Biochemist: Which surface of the target, a thioredoxin-dependent peroxiredoxin, does this minibinder cover?

Target: MKNTQETIALPDFDVALVKNDIQSSVNLSTLIQDSGRGLVLYFYPKDNTQGCSVQAVDFSHLKEQFENKGYQIIGVSRDGVKSHQSFITKKSLDIPLISDPDEKLCQYFDVIKEKMMYGKTHLGVVRSTFVFDNSGQMTASYRNVKAKEHAEKLLETL

Starting binder: ELLLSAEQIYEMMVDAHMEATDYLELKDLDYTEEEVDYVMYSIYAAYMKNKGNLEKVYAENFGFSPKEIKLFDIAMDILAKKEKELLQ

Folding the sequences together gives this model.
């Protein structure tokens, strides 16, 4: 996977965070500041698909190793809060998920790709991962990542 | 004759396209986006030509290479499952 070496500031708007059964509204900069930990923010197309499940389970499995390196992990998709709650339960995920149904966060990080499919314009989320240090500075950006082994490969770079 | 609406067929094909792509990546099967598009759009054309009859799509002579046949089989398995879900 290739680091695009972008620098994107964390947004000043709040996001809908789902952790276990609890929905909250959070500012990602404040979340980093309050925890003193960096952030691995990854974007995926859709809850409960095969690739998205592998990616989320891998990140959840490696959560402790990321935390030992000073990073928390949050996944993002356009699915609703109820979908995320179900996905977390069904896959026993240990990471929180952001619900972005209005695509506000997806558009902010420019992870939406247009493609003409079957006679219609399809807007899909490109699997992307952005890494922020504990000051909120983006230190790595990966676009067009594959779900398989992504969490392991990312951990090796930190 | 088509049991699914145009919108249902669109959603089914997009979902099958995405799931097939995910499957190929998870199995380390090296297909380009263009190769996946070609096979999936061929399936769609055959699906519409045969009015949603998946058995006739399976029987269609696409002239696929062995690599394309492998993807076709994967995609048809995915598509059949998604169609069944929509018809329930």
């Amino acid at each position: 996977m290739k680091n695009t070496q972008e620098t994107i500031a964390l947004p000043d708007f709040d996001v809908a965070l789902v952790k276990n059964d609890i929905q909250s509204s959070v500012n990602l900069s404040t979340l980093i500041q309050d925890s003193g930990r960096g952030l691995v923010l990854y974007f995926y197309p859709k809850d409960n698909t095969q690739g998205c499940s592998v990616q989320a389970v891998d990140f959840s499995h490696l959560k402790e190793q990321f935390e030992n390196k000073g990073y928390q992990i949050i996944g993002v998709s356009r699915d609703g809060v109820k979908s995320h709650q179900s996905f977390i339960t069904k896959k026993s995920l240990d990471i929180p998920l952001i619900s972005d149904p209005d695509e506000k966060l997806c558009q902010y990080f420019d992870v939406i790709k247009e493609k003409m499919m079957y006679g219609k314009t399809h807007l899909g989320v490109v699997r992307s991962t952005f890494v922020f240090d504990n000051s909120g500075q983006m230190t790595a950006s990966y676009r067009n990542v594959k779900a398989k082994e992504h969490a392991e490969k990312l951990l090796e770079t930190l | 004759e088509l049991l699914l609406s145009a919108e249902q067929i669109y959603e089914m094909m997009v979902d099958a396209h995405m799931e097939a792509t995910d499957y190929l990546e998870l199995k380390d099967l090296d297909y380009t986006e263009e190769e996946v598009d070609y096979v999936m759009y061929s399936i769609y054309a055959a699906y519409m030509k045969n009015k949603g009859n998946l058995e006739k799509v399976y029987a269609e002579n696409f002239g696929f290479s062995p690599k394309e046949i492998k993807l076709f089989d994967i995609a048809m398995d995915i598509l059949a499952k998604k169609e069944k879900e929509l018809l329930q």

Structural biologist: Two binder helices cover the target's Pro45 to Val54 stretch, its Lys115 to His122 strands and connecting loop, and nearby Arg127 and Lys148. Every residue we discuss numbered below 45 is the binder's; the rest are the target's. All structures and outcomes are computed, not measured.

Biochemist: Binder Tyr10 rests on target Lys120, Asp28 pairs with Lys148, and Tyr41 touches Tyr118 and hydrogen-bonds to Met116's backbone. What happens with Tyr10→Arg + Asp28→Glu + Tyr41→Phe?

Structural biologist: Predicted binding deteriorates. Arg10 adds Tyr118 packing, but Phe41 lacks the hydrogen-bonding hydroxyl, and Glu28, still paired, approaches the like-charged Glu149. Either could cost something.

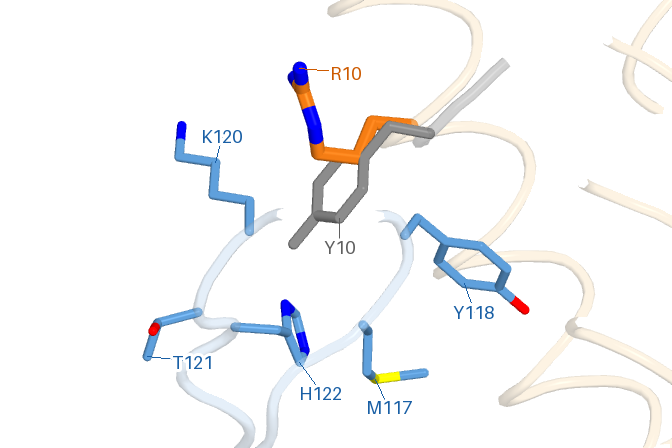
Tyr10→Arg near Tyr118 and Lys120, with the old side chain gray, the new orange and target residues blue. Throughout, dashed lines are the polar contacts of just the one model drawn; a bond that most other predictions lack is treated as absent in the text.

Biochemist: Met13 lies against target Tyr118. How does Tyr10→Arg + Met13→Phe rank against the baseline, still our starting design?

Structural biologist: The baseline is predicted to bind more strongly. Phe13 keeps that contact, while Arg10 brings positive charge near Lys120, possibly causing repulsion.

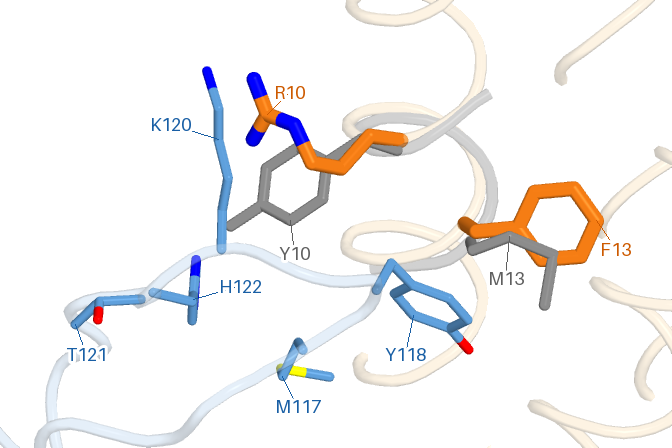
Tyr10→Arg + Met13→Phe near target Tyr118 and Lys120.

Biochemist: Leu26 packs against target Gln50, Val54 and Lys148. True or false: Tyr10→His + Leu26→Glu weakens binding.

Structural biologist: True, greatly, in the prediction. No reliable pose emerges, so I can only suspect that charge beside the nonpolar Val54 is unwelcome.

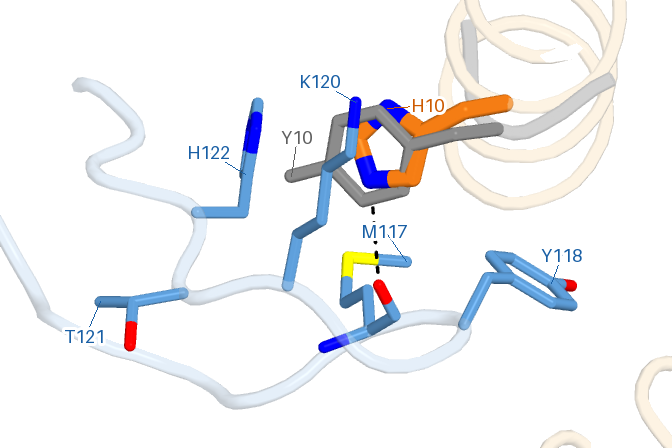
Tyr10→His near target Tyr118 and Lys120.

Biochemist: Met18 touches target Pro45, Lys46 and Thr49. Is Met13→Trp + Met18→Phe neutral?

Structural biologist: No, it's predicted to be beneficial, and becomes the baseline. Trp13 stays on Tyr118, Phe18 shifts to Met117 and His122, and His17 adds Tyr118 packing. Broad rings may fill this surface better, though neither edit is isolated.

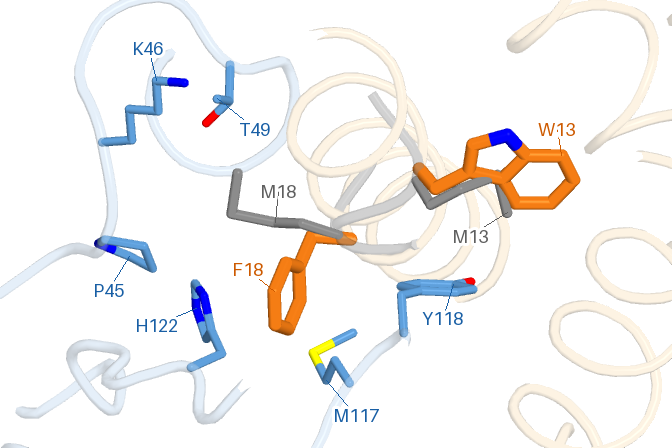
Met13→Trp + Met18→Phe amid target Pro45, Met117, Tyr118 and His122.

Biochemist: Tyr23 grazes target Gln50, and Asp37 forms a salt bridge with Lys115. Is Tyr23→Phe + Asp37→Asn worse?

Structural biologist: Yes, predicted binding is worse. Phe23 still grazes Gln50, while uncharged Asn37 loses the bridge and Tyr41 its backbone hydrogen bond. I can't apportion the blame.

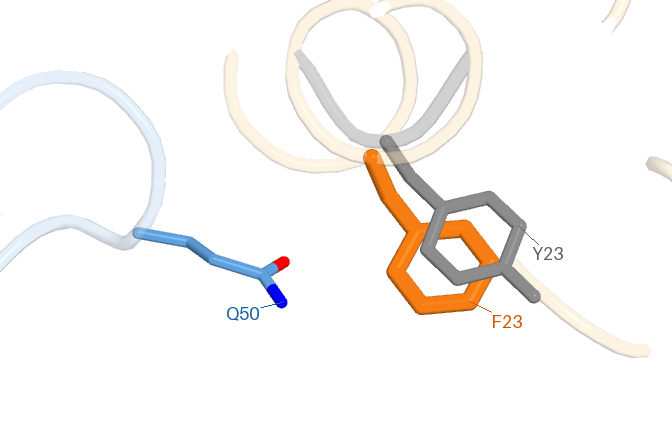
Tyr23→Phe beside target Gln50.

Biochemist: His17 contacts target Met117 and Tyr118, Asp22 engages Gly51 and Arg127, and Glu33 pairs with Lys113 and Lys115. What does His17→Met + Asp22→Leu + Glu33→Trp do?

Structural biologist: Predicted binding deteriorates sharply, with no dependable pose. Replacing polar partners with greasy ones probably strips away hydrogen bonds and charge pairing together.

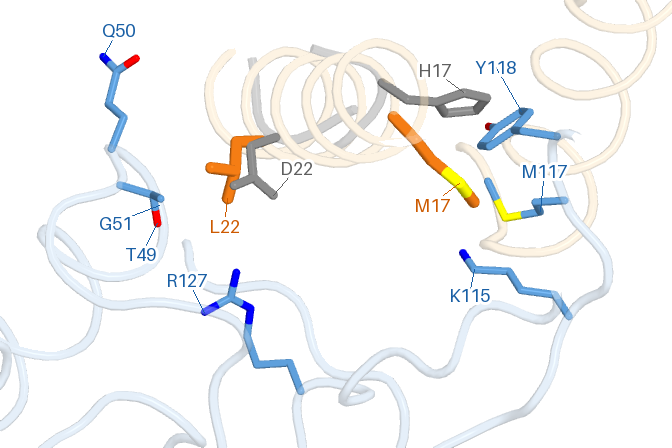
His17→Met + Asp22→Leu near target Gly51, Tyr118 and Arg127.

Biochemist: Tyr10 now touches both Tyr118 and Lys120. Which ranks higher, Tyr10→Met + Glu33→Asp or the baseline?

Structural biologist: The baseline, by a wide predicted margin. Met10 trades Lys120 for His122, and Asp33 makes no lasting contact, perhaps being too short to reach the lysines.

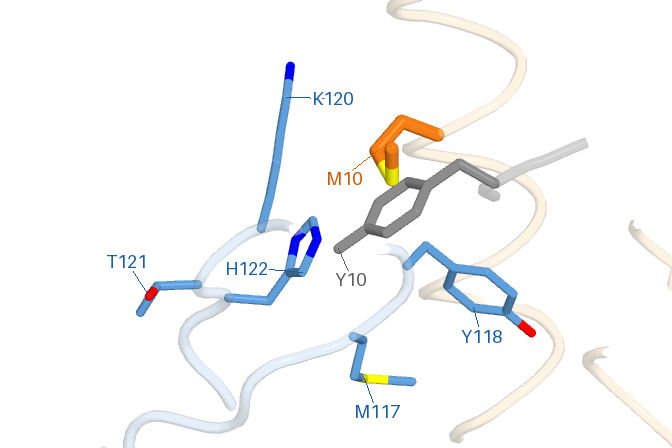
Tyr10→Met near target Tyr118, Lys120 and His122.

Biochemist: Val14 sits on target Tyr118 and His122, and Asp28 pairs with Lys148. True or false: Val14→Leu + Asp28→Tyr weakens binding.

Structural biologist: False; predicted binding barely shifts, and the baseline stays. Leu14 packs against Met117 and His122, while Tyr28 leans on Lys148 and hydrogen-bonds to Glu149. These contacts may offset lost salt bridges, including Asp15's with Lys46.

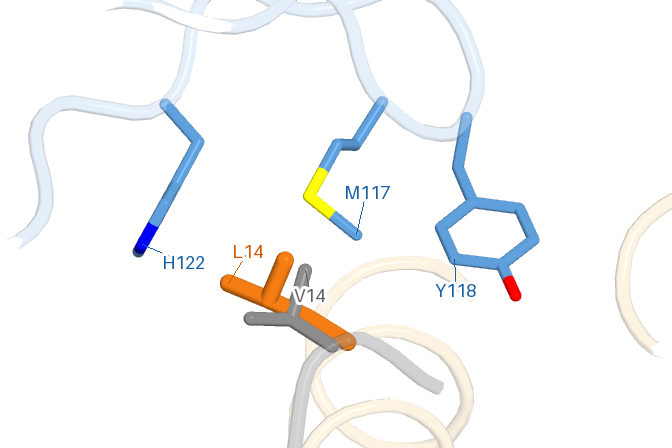
Val14→Leu beside target Met117, Tyr118 and His122.

Biochemist: Phe18 touches target Met117 and His122, Leu26 the Val54 patch, and Tyr44 Tyr118. Is Phe18→Tyr + Leu26→Asn + Tyr44→Arg neutral?

Structural biologist: No, it's predicted to be very detrimental. Tyr18 and Arg44 keep those partners, but Asn26 only skims its patch and loses the backbone hydrogen bond to Lys148. That suggests position 26 needs nonpolar bulk.

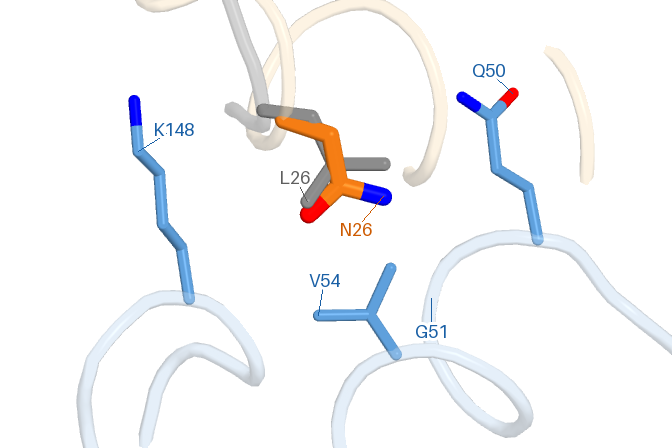
Leu26→Asn near target Gln50, Val54 and Lys148.

Biochemist: Asp22 holds target Gly51 and Arg127, Asp37 Lys115, and Tyr44 Tyr118. Is Asp22→Glu + Asp37→Asn + Tyr44→His worse?

Structural biologist: No, it's predicted to be better, and becomes the baseline. Glu22 keeps Arg127 and hydrogen-bonds to Thr49 and the backbone of Gln50, Gly51 and Cys52. His44 stays on Tyr118, Phe18 moves to Pro45 and Thr49, and Asn37 again loses the bridge. Glutamate's longer reach into the helix's start, where backbone NH groups welcome negative charge, plausibly explains the gain, though it isn't isolated.

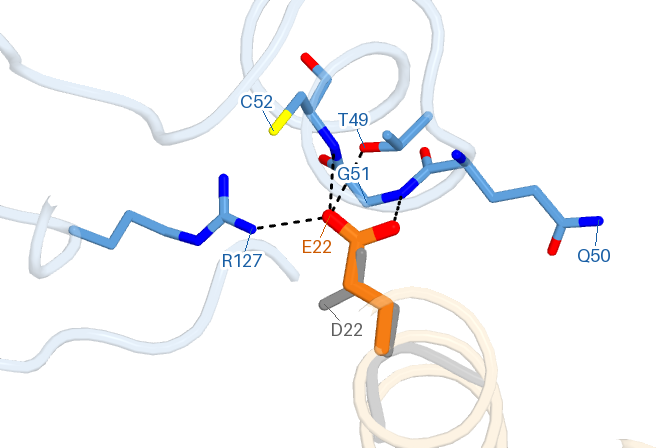
Asp22→Glu among target Thr49, Gln50, Gly51, Cys52 and Arg127.

Biochemist: With Glu22 in that network, Tyr10 on Tyr118 and Lys120, and Leu26 on Val54, what happens with Tyr10→Phe + Glu22→Phe + Leu26→Phe?

Structural biologist: Predicted binding falls steeply. All the rings find packing, but Phe22 makes neither the hydrogen bonds nor the Arg127 bridge, which nonpolar contact apparently can't replace.

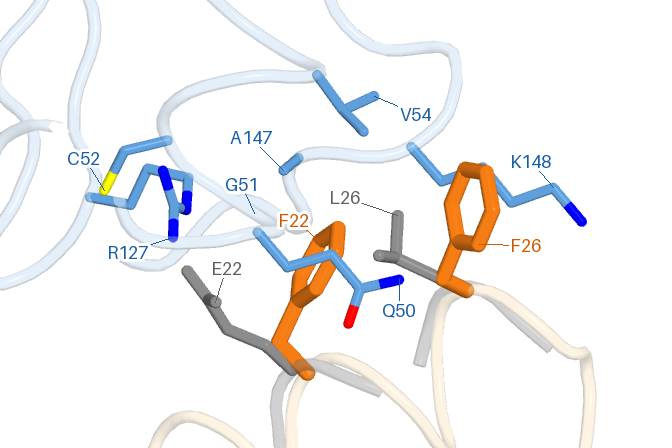
Glu22→Phe + Leu26→Phe near target Gly51, Val54, Arg127 and Lys148.

Biochemist: Asp15 pairs with target Lys46, Phe18 covers Pro45 and Thr49, and Glu25 brushes Lys146 and Lys148. How does Asp15→Phe + Phe18→Ala + Glu25→Leu rank?

Structural biologist: The baseline is predicted to be stronger. Leu25 gains packing on Lys146, but Phe15 merely grazes Thr49 and Ala18 holds nothing. Glu22 also sheds hydrogen bonds, so its neighbors may help seat it.

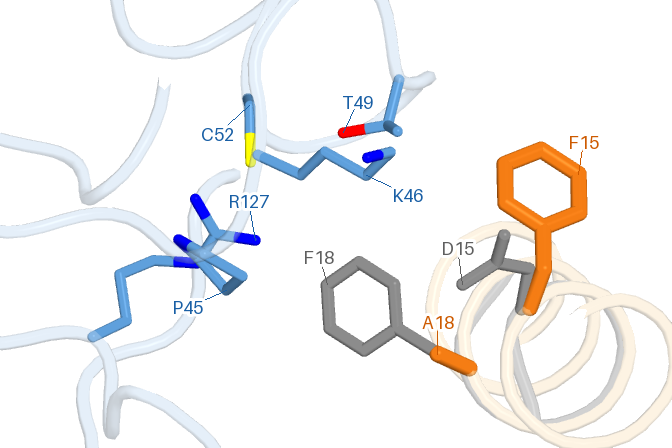
Asp15→Phe + Phe18→Ala near target Pro45, Lys46 and Thr49.

Biochemist: Glu25 is peripheral, and Leu26 covers Gln50, Gly51 and Val54. True or false: Glu25→Tyr + Leu26→Asp weakens binding.

Structural biologist: True, drastically so in the prediction. Without a trustworthy pose, contacts explain nothing, but it fits the other variants with polar residues at position 26.

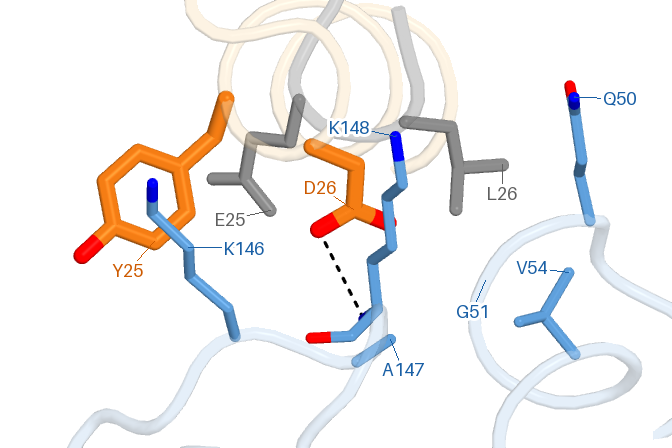
Glu25→Tyr + Leu26→Asp near target Val54, Lys146 and Lys148.

Biochemist: Met40 only brushes Tyr118, which Tyr10 packs against, and Glu25 lies by Lys146 and Lys148. Is Tyr10→Phe + Glu25→Lys + Met40→Glu neutral?

Structural biologist: No, the predicted harm is large, and the pose is uncertain. Lys25 might repel those target lysines, but that's conjecture.

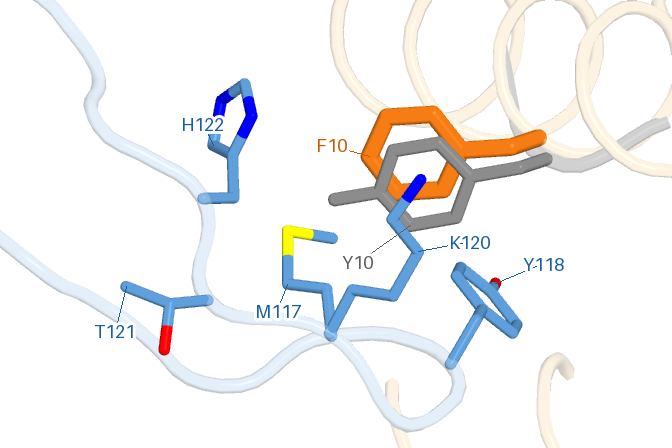
Tyr10→Phe near target Tyr118 and Lys120, with the variant laid onto the earlier design's pose.

Biochemist: Tyr10 touches Tyr118 and Lys120, Tyr23 grazes Gln50, and Glu33 pairs with Lys115. Is Tyr10→Ser + Tyr23→Ser + Glu33→Trp worse?

Structural biologist: Yes, predicted binding is far worse. Ser10 hydrogen-bonds to His122 and Tyr118's backbone, and Ser23 to Gln50. That seemingly can't repay the lost ring packing, Trp33's missing salt bridge and Glu22's thinner network.

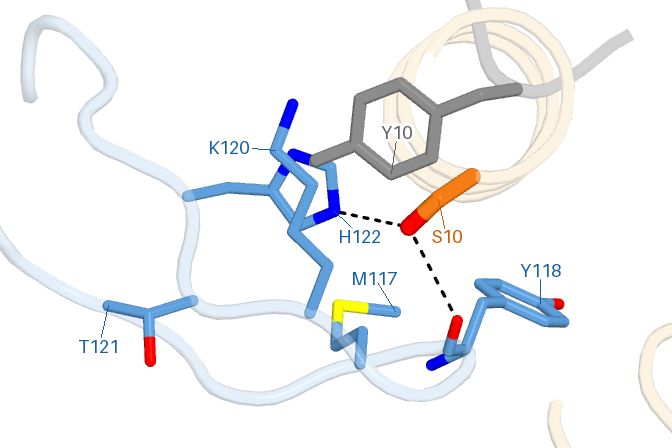
Tyr10→Ser near target Tyr118, Lys120 and His122.

Biochemist: Which design comes out best?

Structural biologist: The one carrying Met13→Trp + Met18→Phe + Asp22→Glu + Asp37→Asn + Tyr44→His. It has a confidently modelled interface and is predicted to bind better than the start.

Final binder: ELLLSAEQIYEMWVDAHFEATEYLELKDLDYTEEEVNYVMYSIHAAYMKNKGNLEKVYAENFGFSPKEIKLFDIAMDILAKKEKELLQ

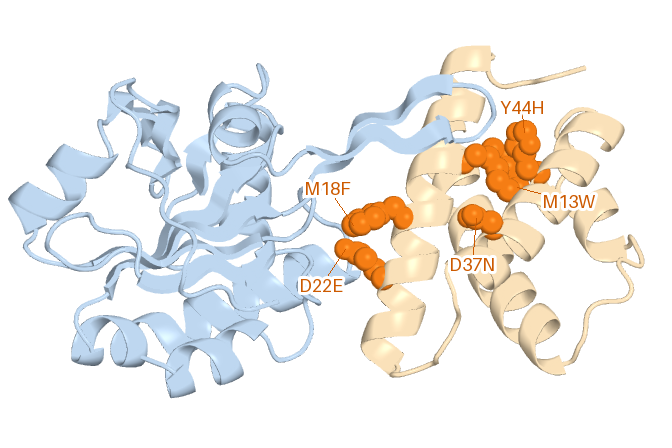
The final complex, target pale blue and binder pale orange, with side chains differing from the start as orange spheres.

Biochemist: So what does this target want?

Structural biologist: The predictions favor glutamate at binder position 22, reaching the target's Thr49 to Cys52 stretch and Arg127, flanked by phenylalanine at 18 and leucine at 26 on Val54. They favor rings around target Tyr118, from Tyr10, Trp13, His17, Tyr41 and His44, and Glu33 facing Lys115, while the salt bridges from positions 28 and 37 look expendable in some settings.

They disfavor greasy residues at 22, polar ones at 26, alanine at 18, and replacing Tyr10 or Glu33. Since every variant combines edits, each preference remains an inference.